Scientist: The target is a bacterial protein containing the fourth winged-helix domain of elongation factor SelB. The site in question is a mostly helical surface, with some loop and strand residues.

The target sequence is: MDTSPAPPTPLKPRQEAFYQRVRAVYREAGMTPPSVREASRIVGAPPDAIRAMLQVGIERGEIADAGEGVYFAVETLHALAEQLRSLPPPIKVAQVRDLTGSSRRYAAAALRWLREQGKLPSSMHDN

The starting minibinder, 89 residues long, is: MKKKKFFYTKEELKELFKPRFTEKEADVFADYLLESLEAYNKYKSPEEFDKIKDKLYEKAQKNKNFSKETIKRGWAMMVLLFWDIEEEQ

Predicted structure:
């Protein structure tokens, strides 16, 4: 039996277009994603609307909730994981920061999410 | 020229959540939706409404009866339902 969570209510066409606008902001921001308040200003919509659309994206697997109010486009983090495959584990926050040109805060959030998702090269032995 | 006002019972609002949420969850999120509609009916400026909604969001985040994921899902549904009600005129 499929035990997947119930899907969210399907978005109406205008809501879907709005979601895609919010998603595009996060996709284009890459490793320096906006906060909810910053996204609100960019999109011209209330923060509450941004939060609702981010939750839609999380349920769709298109937005990553990296904790501490940090959200990424999932495709950004998948691309990062591909870049990190060439590095020996354990991957350090500073390496991610330097590789991406992002801040320590965003690099740490991205790395934490990737670890939780099992998307990082794992060490077979602690060295 | 006054904006349209909305008057719903909690029971009516709970029914909107129930397909996707448990009875306990629907009860809580219907309260949040009801508070949002009441604030909408009374606000004097968009800034005041936004502040009321921010405080309600903070209250929702402090709810320890549900997981953080459940609270986020319920909040998102509340906002979508609010939009549906507002757009129906």
């Amino acid at each position: 039996m499929d035990t997947s969570p119930a899907p969210p209510t399907p978005l109406k066409p205008r809501q879907e277009a709005f979601y895609q606008r919010v998603r595009a902001v996060y996709r284009e921001a890459g490793m320096t994603p906006p906060s909810v308040r910053e996204a609100s200003r960019i999109v011209g919509a209330p923060p509450d609307a941004i939060r609702a659309m981010l939750q839609v994206g999380i349920e769709r697997g298109e937005i990553a909730d990296a904790g501490e109010g940090v959200y990424f486009a999932v495709e950004t983090l998948h691309a990062l994981a591909e870049q990190l495959r060439s590095l020996p584990p354990p991957i350090k926050v500073a390496q991610v920061r330097d590789l991406t040109g992002s801040s320590r805060r965003y690099a740490a959030a991205a790395l934490r999410w990737l670890r939780e998702q099992g998307k990082l090269p794992s060490s077979m032995h602690d060295n | 020229m006054k904006k349209k006002k909305f008057f719903y019972t909690k029971e009516e609002l709970k029914e909107l959540f129930k397909p996707r949420f448990t009875e306990k969850e629907a009860d809580v999120f219907a309260d949040y939706l009801l508070e949002s509609l009441e604030a909408y009916n009374k606000y004097k400026s968009p800034e005041e409404f936004d502040k009321i909604k921010d405080k309600l969001y903070e209250k929702a985040q402090k709810n320890k009866n549900f997981s953080k994921e459940t609270i986020k899902r319920g909040w998102a549904m509340m906002v979508l339902l609010f939009w549906d009600i507002e757009e129906e005129q």

Colleague: Nothing here comes from an assay; structures and effects on binding are all computed. The starting binder has no reliably predicted position on the target. It serves as our first reference, meaning the best design so far, on which each round's edits are made.

Scientist: Is p.Trp83Pro/p.Asp84Leu favourable for binding?

Colleague: No, it is predicted to be unfavourable. Both edits sit in binder helix 4. Proline tends to disrupt helices, which may matter, but neither design docks reliably enough to compare contacts.

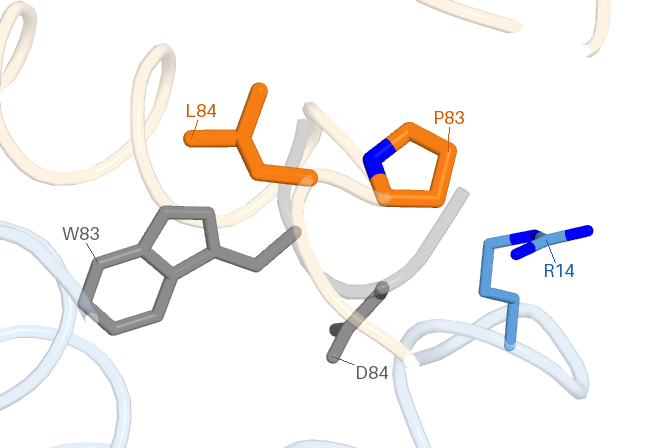
The p.Trp83Pro/p.Asp84Leu edits with target Arg14, designs overlaid, showing old side chains in gray, new ones in orange and target residues in blue. Throughout, dashed lines are the polar contacts of just the one model drawn; a bond that most other predictions lack is treated as absent in the text.

Scientist: Where does p.Arg20Tyr/p.Arg73Pro land relative to the reference?

Colleague: Below it, in the predictions. Binder helices 1 and 4 each lose a positive charge, and helix 4 gains a proline. The placement stays uncertain, so contacts cannot explain the drop.

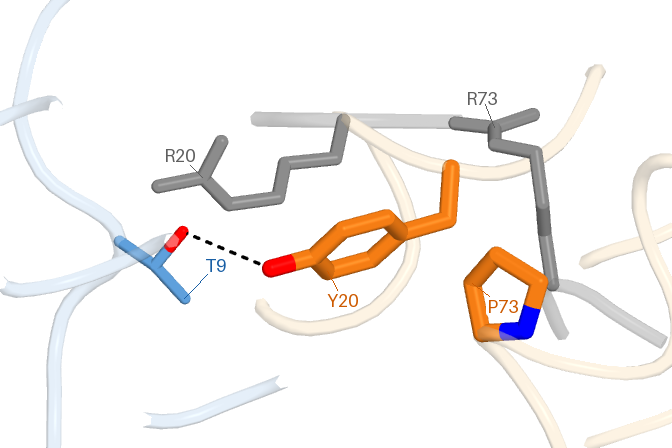
Overlay of p.Arg20Tyr/p.Arg73Pro with target Thr9.

Scientist: Does p.Arg20Glu/p.Lys72Arg/p.Met77Glu/p.Val79Leu weaken binding?

Colleague: Yes, it is expected to. A charge reverses in binder helix 1, while helix 4 takes a new acid between conservative swaps. Without a dependable pose, their effects at the interface are unknown.

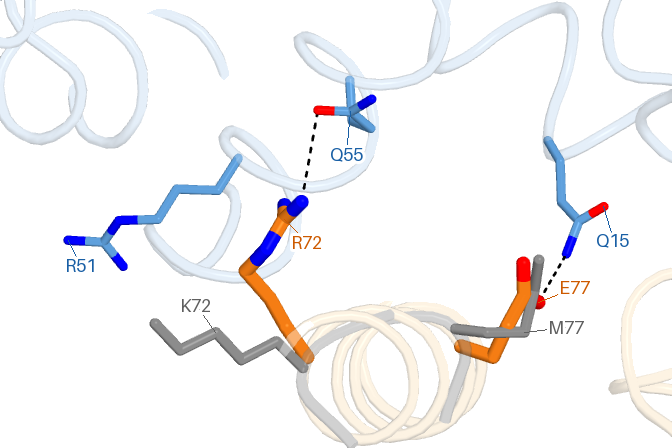
Overlay of p.Lys72Arg/p.Met77Glu with target Gln15, Arg51 and Gln55.

Scientist: Does p.Tyr57Gln/p.Trp75Lys raise, lower or preserve binding?

Colleague: It lowers predicted binding. Aromatic rings in binder helices 3 and 4 give way to flexible polar side chains. That may remove useful packing surface, though neither design has a trustworthy pose.

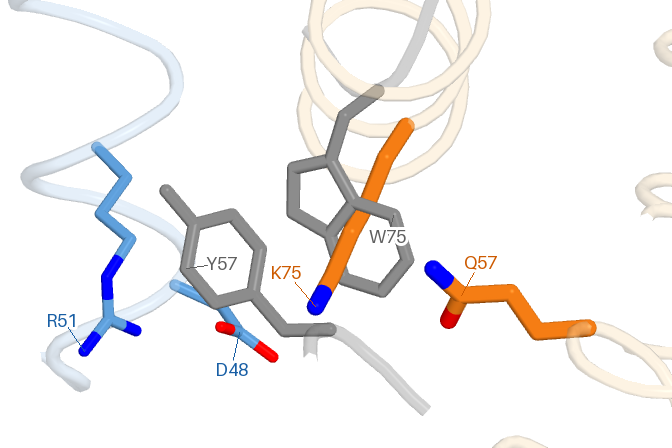
The p.Tyr57Gln/p.Trp75Lys edits with target Asp48 and Arg51.

Scientist: Would p.Arg20Met/p.Leu80Lys be a favourable change?

Colleague: No, it is modelled as unfavourable. Binder helix 1 loses a charge, and helix 4 gains one in place of a hydrophobic side chain. How the binder sits remains unresolved.

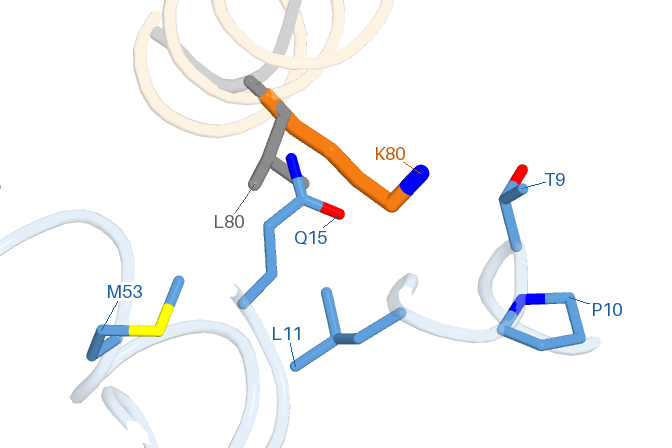
The p.Leu80Lys edit with target Leu11, Gln15 and Met53.

Scientist: Where does p.Trp83Val/p.Asp84Tyr stand against the reference?

Colleague: It is predicted to fall below it, again without a clear pose. This pair of binder positions fares worse even without proline, suggesting that at least one original side chain is useful.

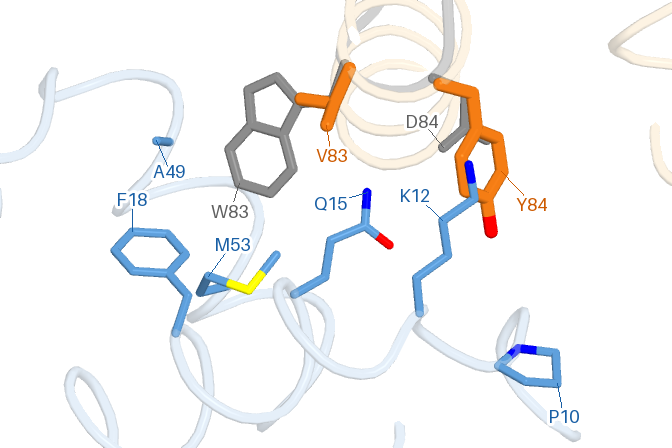
The p.Trp83Val/p.Asp84Tyr edits with target Lys12, Gln15, Phe18 and Met53.

Scientist: Is binding weaker with p.Leu80Gln/p.Asp84Ser?

Colleague: Yes, as computed. Binder helix 4 trades a hydrophobic side chain and an acid for neutral polar ones. There are no reliable contacts to show which loss matters.

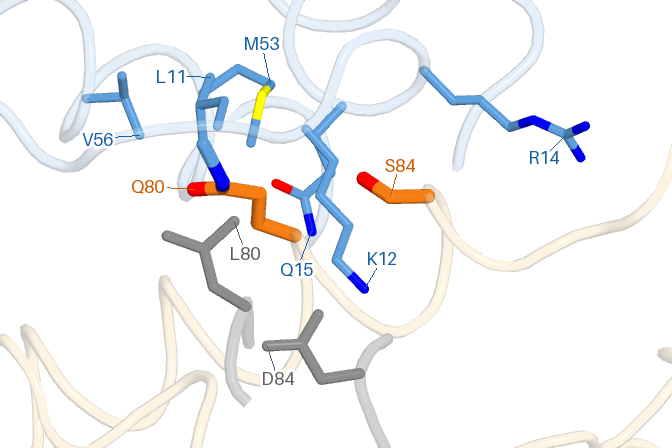
The p.Leu80Gln/p.Asp84Ser edits with target Leu11, Lys12, Gln15 and Met53.

Scientist: What does p.Arg20Tyr/p.Leu80Lys do to binding?

Colleague: It lowers modelled binding, and the docking is still uncertain. Both edits recur from earlier unfavourable sets, but neither appears alone, so neither takes the blame. The starting design remains the reference.

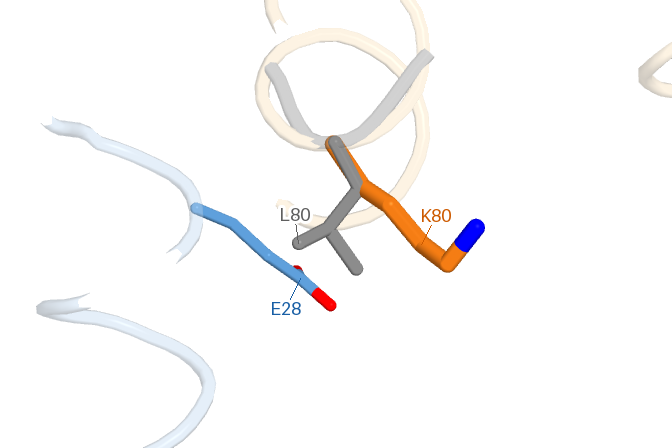
Overlay of p.Leu80Lys with target Glu28.

Scientist: Could you say whether p.Asp50Asn/p.Asp54Glu is favourable?

Colleague: Yes, the predicted gain is large, and the binder now takes a well-defined position. In its helix 3, Glu54 forms a salt bridge with target Arg51, while Asn50 grazes target Pro46. Glutamate is one carbon longer than aspartate and may reach the arginine better; asparagine removes a charge that target Asp48 might repel. Either could be responsible, and both enter the reference.

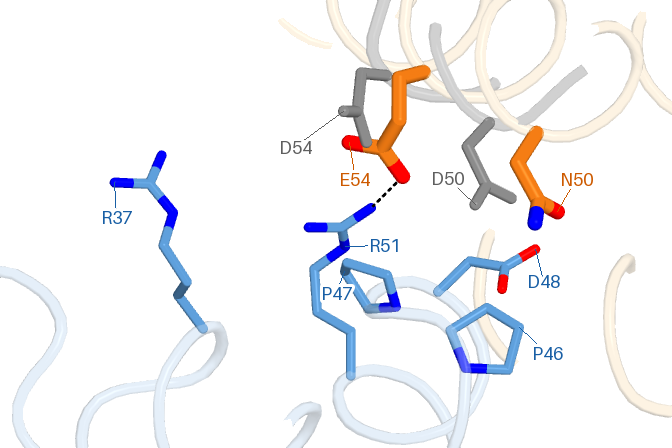
The p.Asp50Asn/p.Asp54Glu edits with target Pro46, Asp48 and Arg51.

Scientist: Where does p.Asn50Val/p.Glu87Tyr land against that reference?

Colleague: On par, by prediction. Binder Val50 brushes target Pro47 as well as Pro46. In binder helix 4, Tyr87 rests against target Arg14, replacing glutamate's faint contact with target Lys12. These positions may be tolerant, or the effects may cancel. The reference stays.

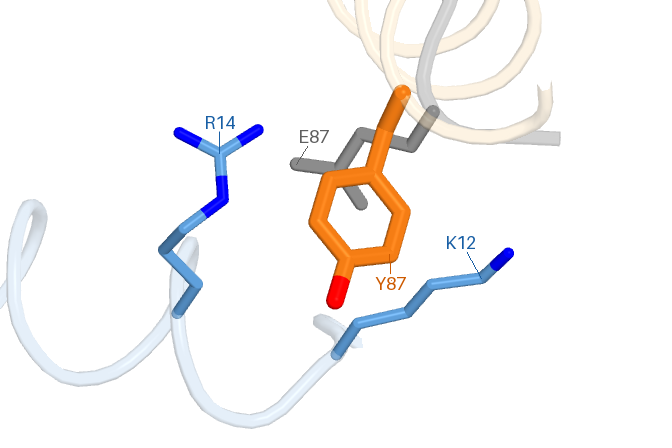
The p.Glu87Tyr edit with target Lys12 and Arg14.

Scientist: Does p.Leu37Tyr/p.Tyr40Arg weaken binding?

Colleague: No, it strengthens predicted binding, and both edits are kept. Neither position, in binder helix 2, touches the target consistently before or after. Binder Trp83 even loses its packing against target Met53, so the contacts don't explain the gain.

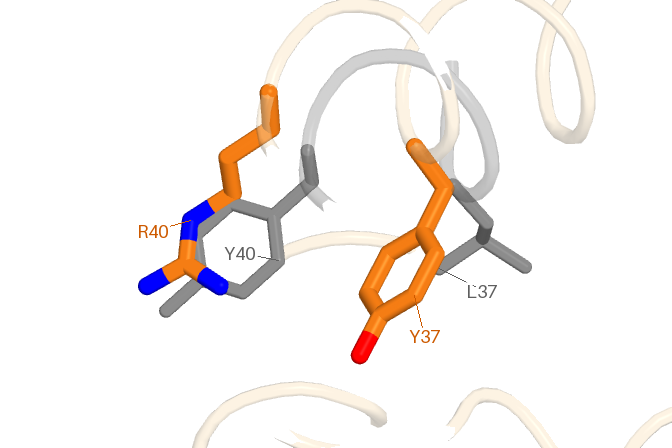
The p.Leu37Tyr/p.Tyr40Arg edits, with no target residue close enough to draw.

Scientist: Is binding raised, lowered or preserved by p.Glu69Arg/p.Arg73Lys/p.Ala76Arg/p.Glu87Asp?

Colleague: Sharply lowered, in the predictions, so the set is dropped. In the reference's helix 4, Glu69 hydrogen-bonds to target Gln55, though it lies near the similarly charged target Asp65. Binder Arg73 and Ala76 lean on that glutamine, Ala76 also meets target Ala52, and binder Glu87 now pairs with target Arg14. The variant has no dependable pose. Arginine may be too bulky for the alanine's space, but that edit isn't isolated.

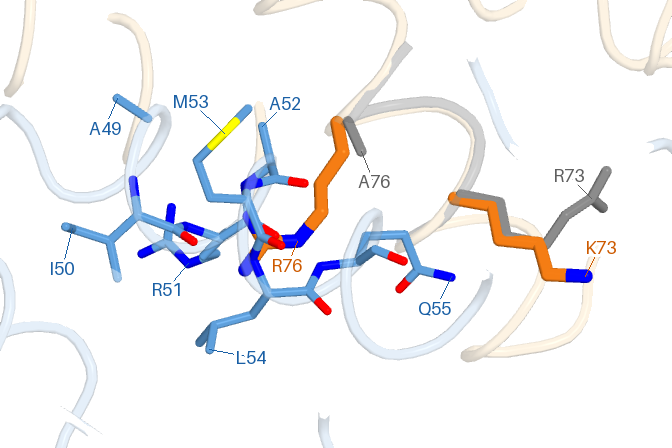
Overlay of p.Arg73Lys/p.Ala76Arg with target Arg51, Ala52 and Gln55.

Scientist: Is p.Tyr57Asp/p.Glu69His/p.Lys72Tyr/p.Asp84Trp a favourable change?

Colleague: No, it is predicted to be strongly unfavourable. The reference sets Tyr57 against target Arg51 and hydrogen-bonds Glu69 to target Gln55. Its Lys72 forms a salt bridge with target Asp65, and its Asp84 forms another with target Lys12 while hydrogen-bonding to target Gln15. The variant cannot be placed reliably, perhaps because aromatic rings cannot replace those charge pairs. None of it is kept.

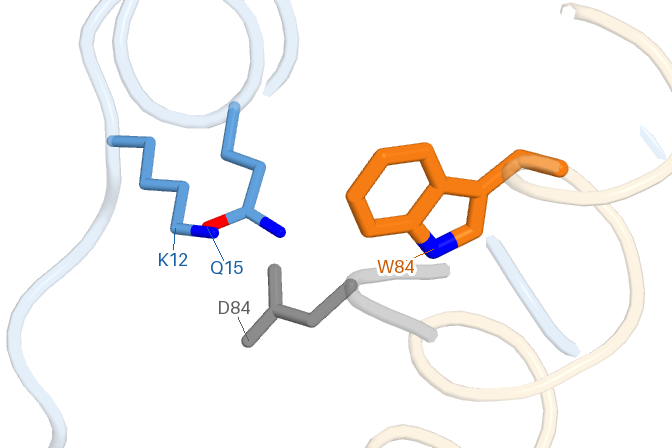
Overlay of p.Asp84Trp with target Lys12 and Gln15.

Scientist: Where does p.Pro19Lys/p.Tyr43Ser/p.Lys53Gln/p.Glu88Gln land?

Colleague: Above the reference, as modelled, and it takes over that role. In binder helix 3, Lys53's salt bridge and packing with target Asp48 become a hydrogen bond from Gln53. The other edits, in helix 1, a loop and helix 4, make no lasting target contact. Binder Trp75 gains packing and a hydrogen bond with target Asp48, although binder Glu54 now lies near that acid and binder Leu80 loses target Leu11. Glutamine may leave room for the tryptophan, but the credit belongs to the whole set.

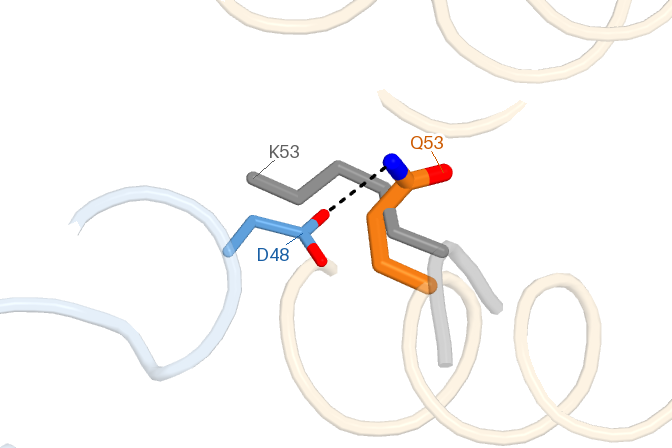
The p.Lys53Gln edit with target Asp48.

Scientist: Does p.Gln61Leu/p.Thr70Val weaken binding?

Colleague: No, predicted binding looks unaffected. These positions in binder helices 3 and 4 become more hydrophobic but have no persistent target contact in either form, which may be why little changes. The reference stands.

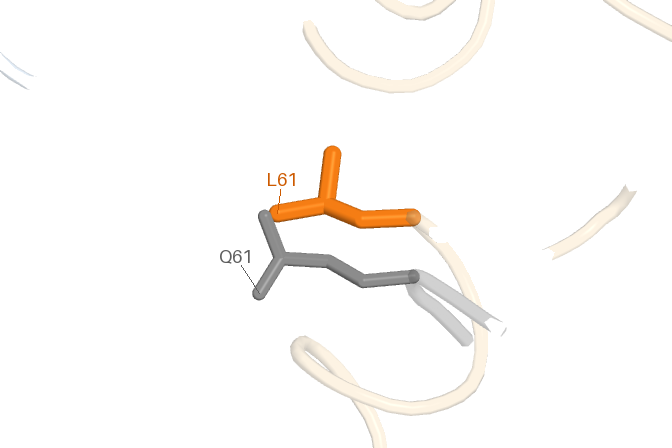
The p.Gln61Leu edit, with no target residue close enough to draw.

Scientist: Does p.Arg20Tyr/p.Asn50Leu/p.Lys72Leu/p.Ala76Trp raise, lower or preserve binding?

Colleague: It greatly lowers computed binding, so the reference holds. There, binder Arg20 and Lys72 form salt bridges with target Glu59 and Asp65 respectively, binder Asn50 rests on target Pro46, and binder Ala76 fits against target Ala52 and Gln55. The variant loses its defined pose, plausibly from removing those charges and crowding the alanine's space.

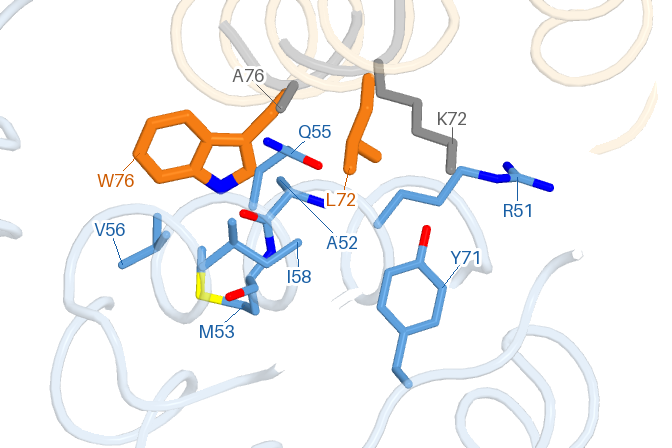
Overlay of p.Lys72Leu/p.Ala76Trp with target Ala52, Gln55 and Tyr71.

Scientist: Would p.Arg20Asn/p.Gln53Tyr/p.Lys72Tyr/p.Trp75Arg be favourable?

Colleague: No, it is predicted to be far worse and is set aside. The same salt-bridging side chains go, along with binder Gln53 and Trp75, which hydrogen-bond to target Asp48. Docking becomes uncertain even with binder Ala76 intact, suggesting that some of these polar contacts matter in themselves.

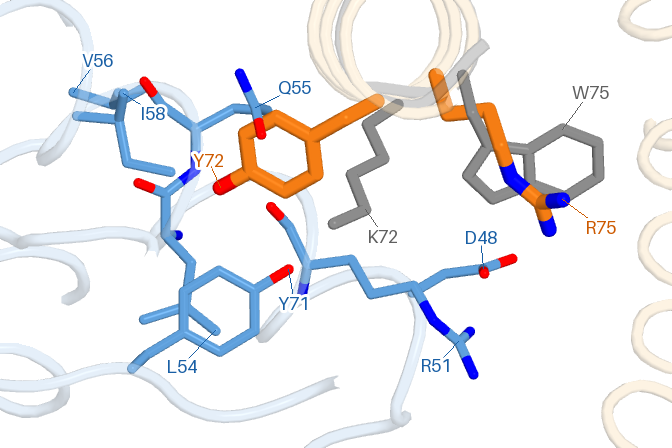
Overlay of p.Lys72Tyr/p.Trp75Arg with target Asp48, Arg51 and Tyr71.

Scientist: Where does p.Val79Asn/p.Leu80Tyr land relative to the reference?

Colleague: Far below it, by prediction. In the reference's helix 4, Val79 and Leu80 both cover target Ala52, and Val79 also meets target Asp48. The variant has no reliable placement. Asparagine is costly to bury and tyrosine needs more room, so either could spoil this close hydrophobic fit.

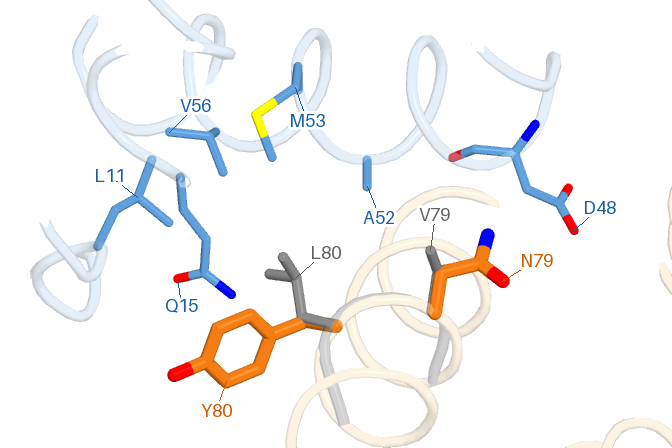
Overlay of p.Val79Asn/p.Leu80Tyr with target Asp48, Ala52 and Met53.

Scientist: Which design is best overall?

Colleague: The one carrying p.Pro19Lys/p.Leu37Tyr/p.Tyr40Arg/p.Tyr43Ser/p.Asp50Asn/p.Lys53Gln/p.Asp54Glu/p.Glu88Gln. It is predicted to bind far better than the start, with a confidently modelled interface.

Its sequence is: MKKKKFFYTKEELKELFKKRFTEKEADVFADYLLESYEARNKSKSPEEFNKIQEKLYEKAQKNKNFSKETIKRGWAMMVLLFWDIEEQQ

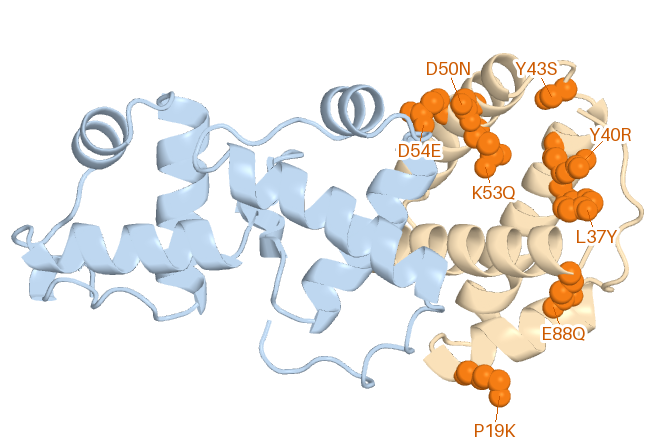
The whole final complex, with the target pale blue, the binder pale orange and side chains that differ from the start as orange spheres.

Scientist: What does this target want from a binder?

Colleague: The predictions favour a closely fitting helix 4 surrounded by complementary charges. Its centre has a small side chain at binder position 76 and aliphatic ones at 79 and 80, all against target Ala52. Binder Trp83 adds a broad ring against target Phe18, Ala49 and, once more in this design, Met53.

Around that centre, they favour positive binder residues at 20 and 72 for target Glu59 and Asp65, and an acid at 84 for target Lys12 and Gln15. Binder Glu87 also pairs with that lysine, though it seems more replaceable. Target Arg51 takes a long acid at binder position 54 and an aromatic ring at 57. Target Asp48 takes neutral hydrogen-bond donors, binder Gln53 and Trp75, and target Pro46 meets an uncharged residue at binder position 50.

The predictions disfavour sets that put proline in binder helix 4, bulk at 76 or polar groups at 79 and 80, or that strip the charges at 20, 72 and 84 or the interface aromatics. Since every edit comes with others, each of these preferences remains an inference.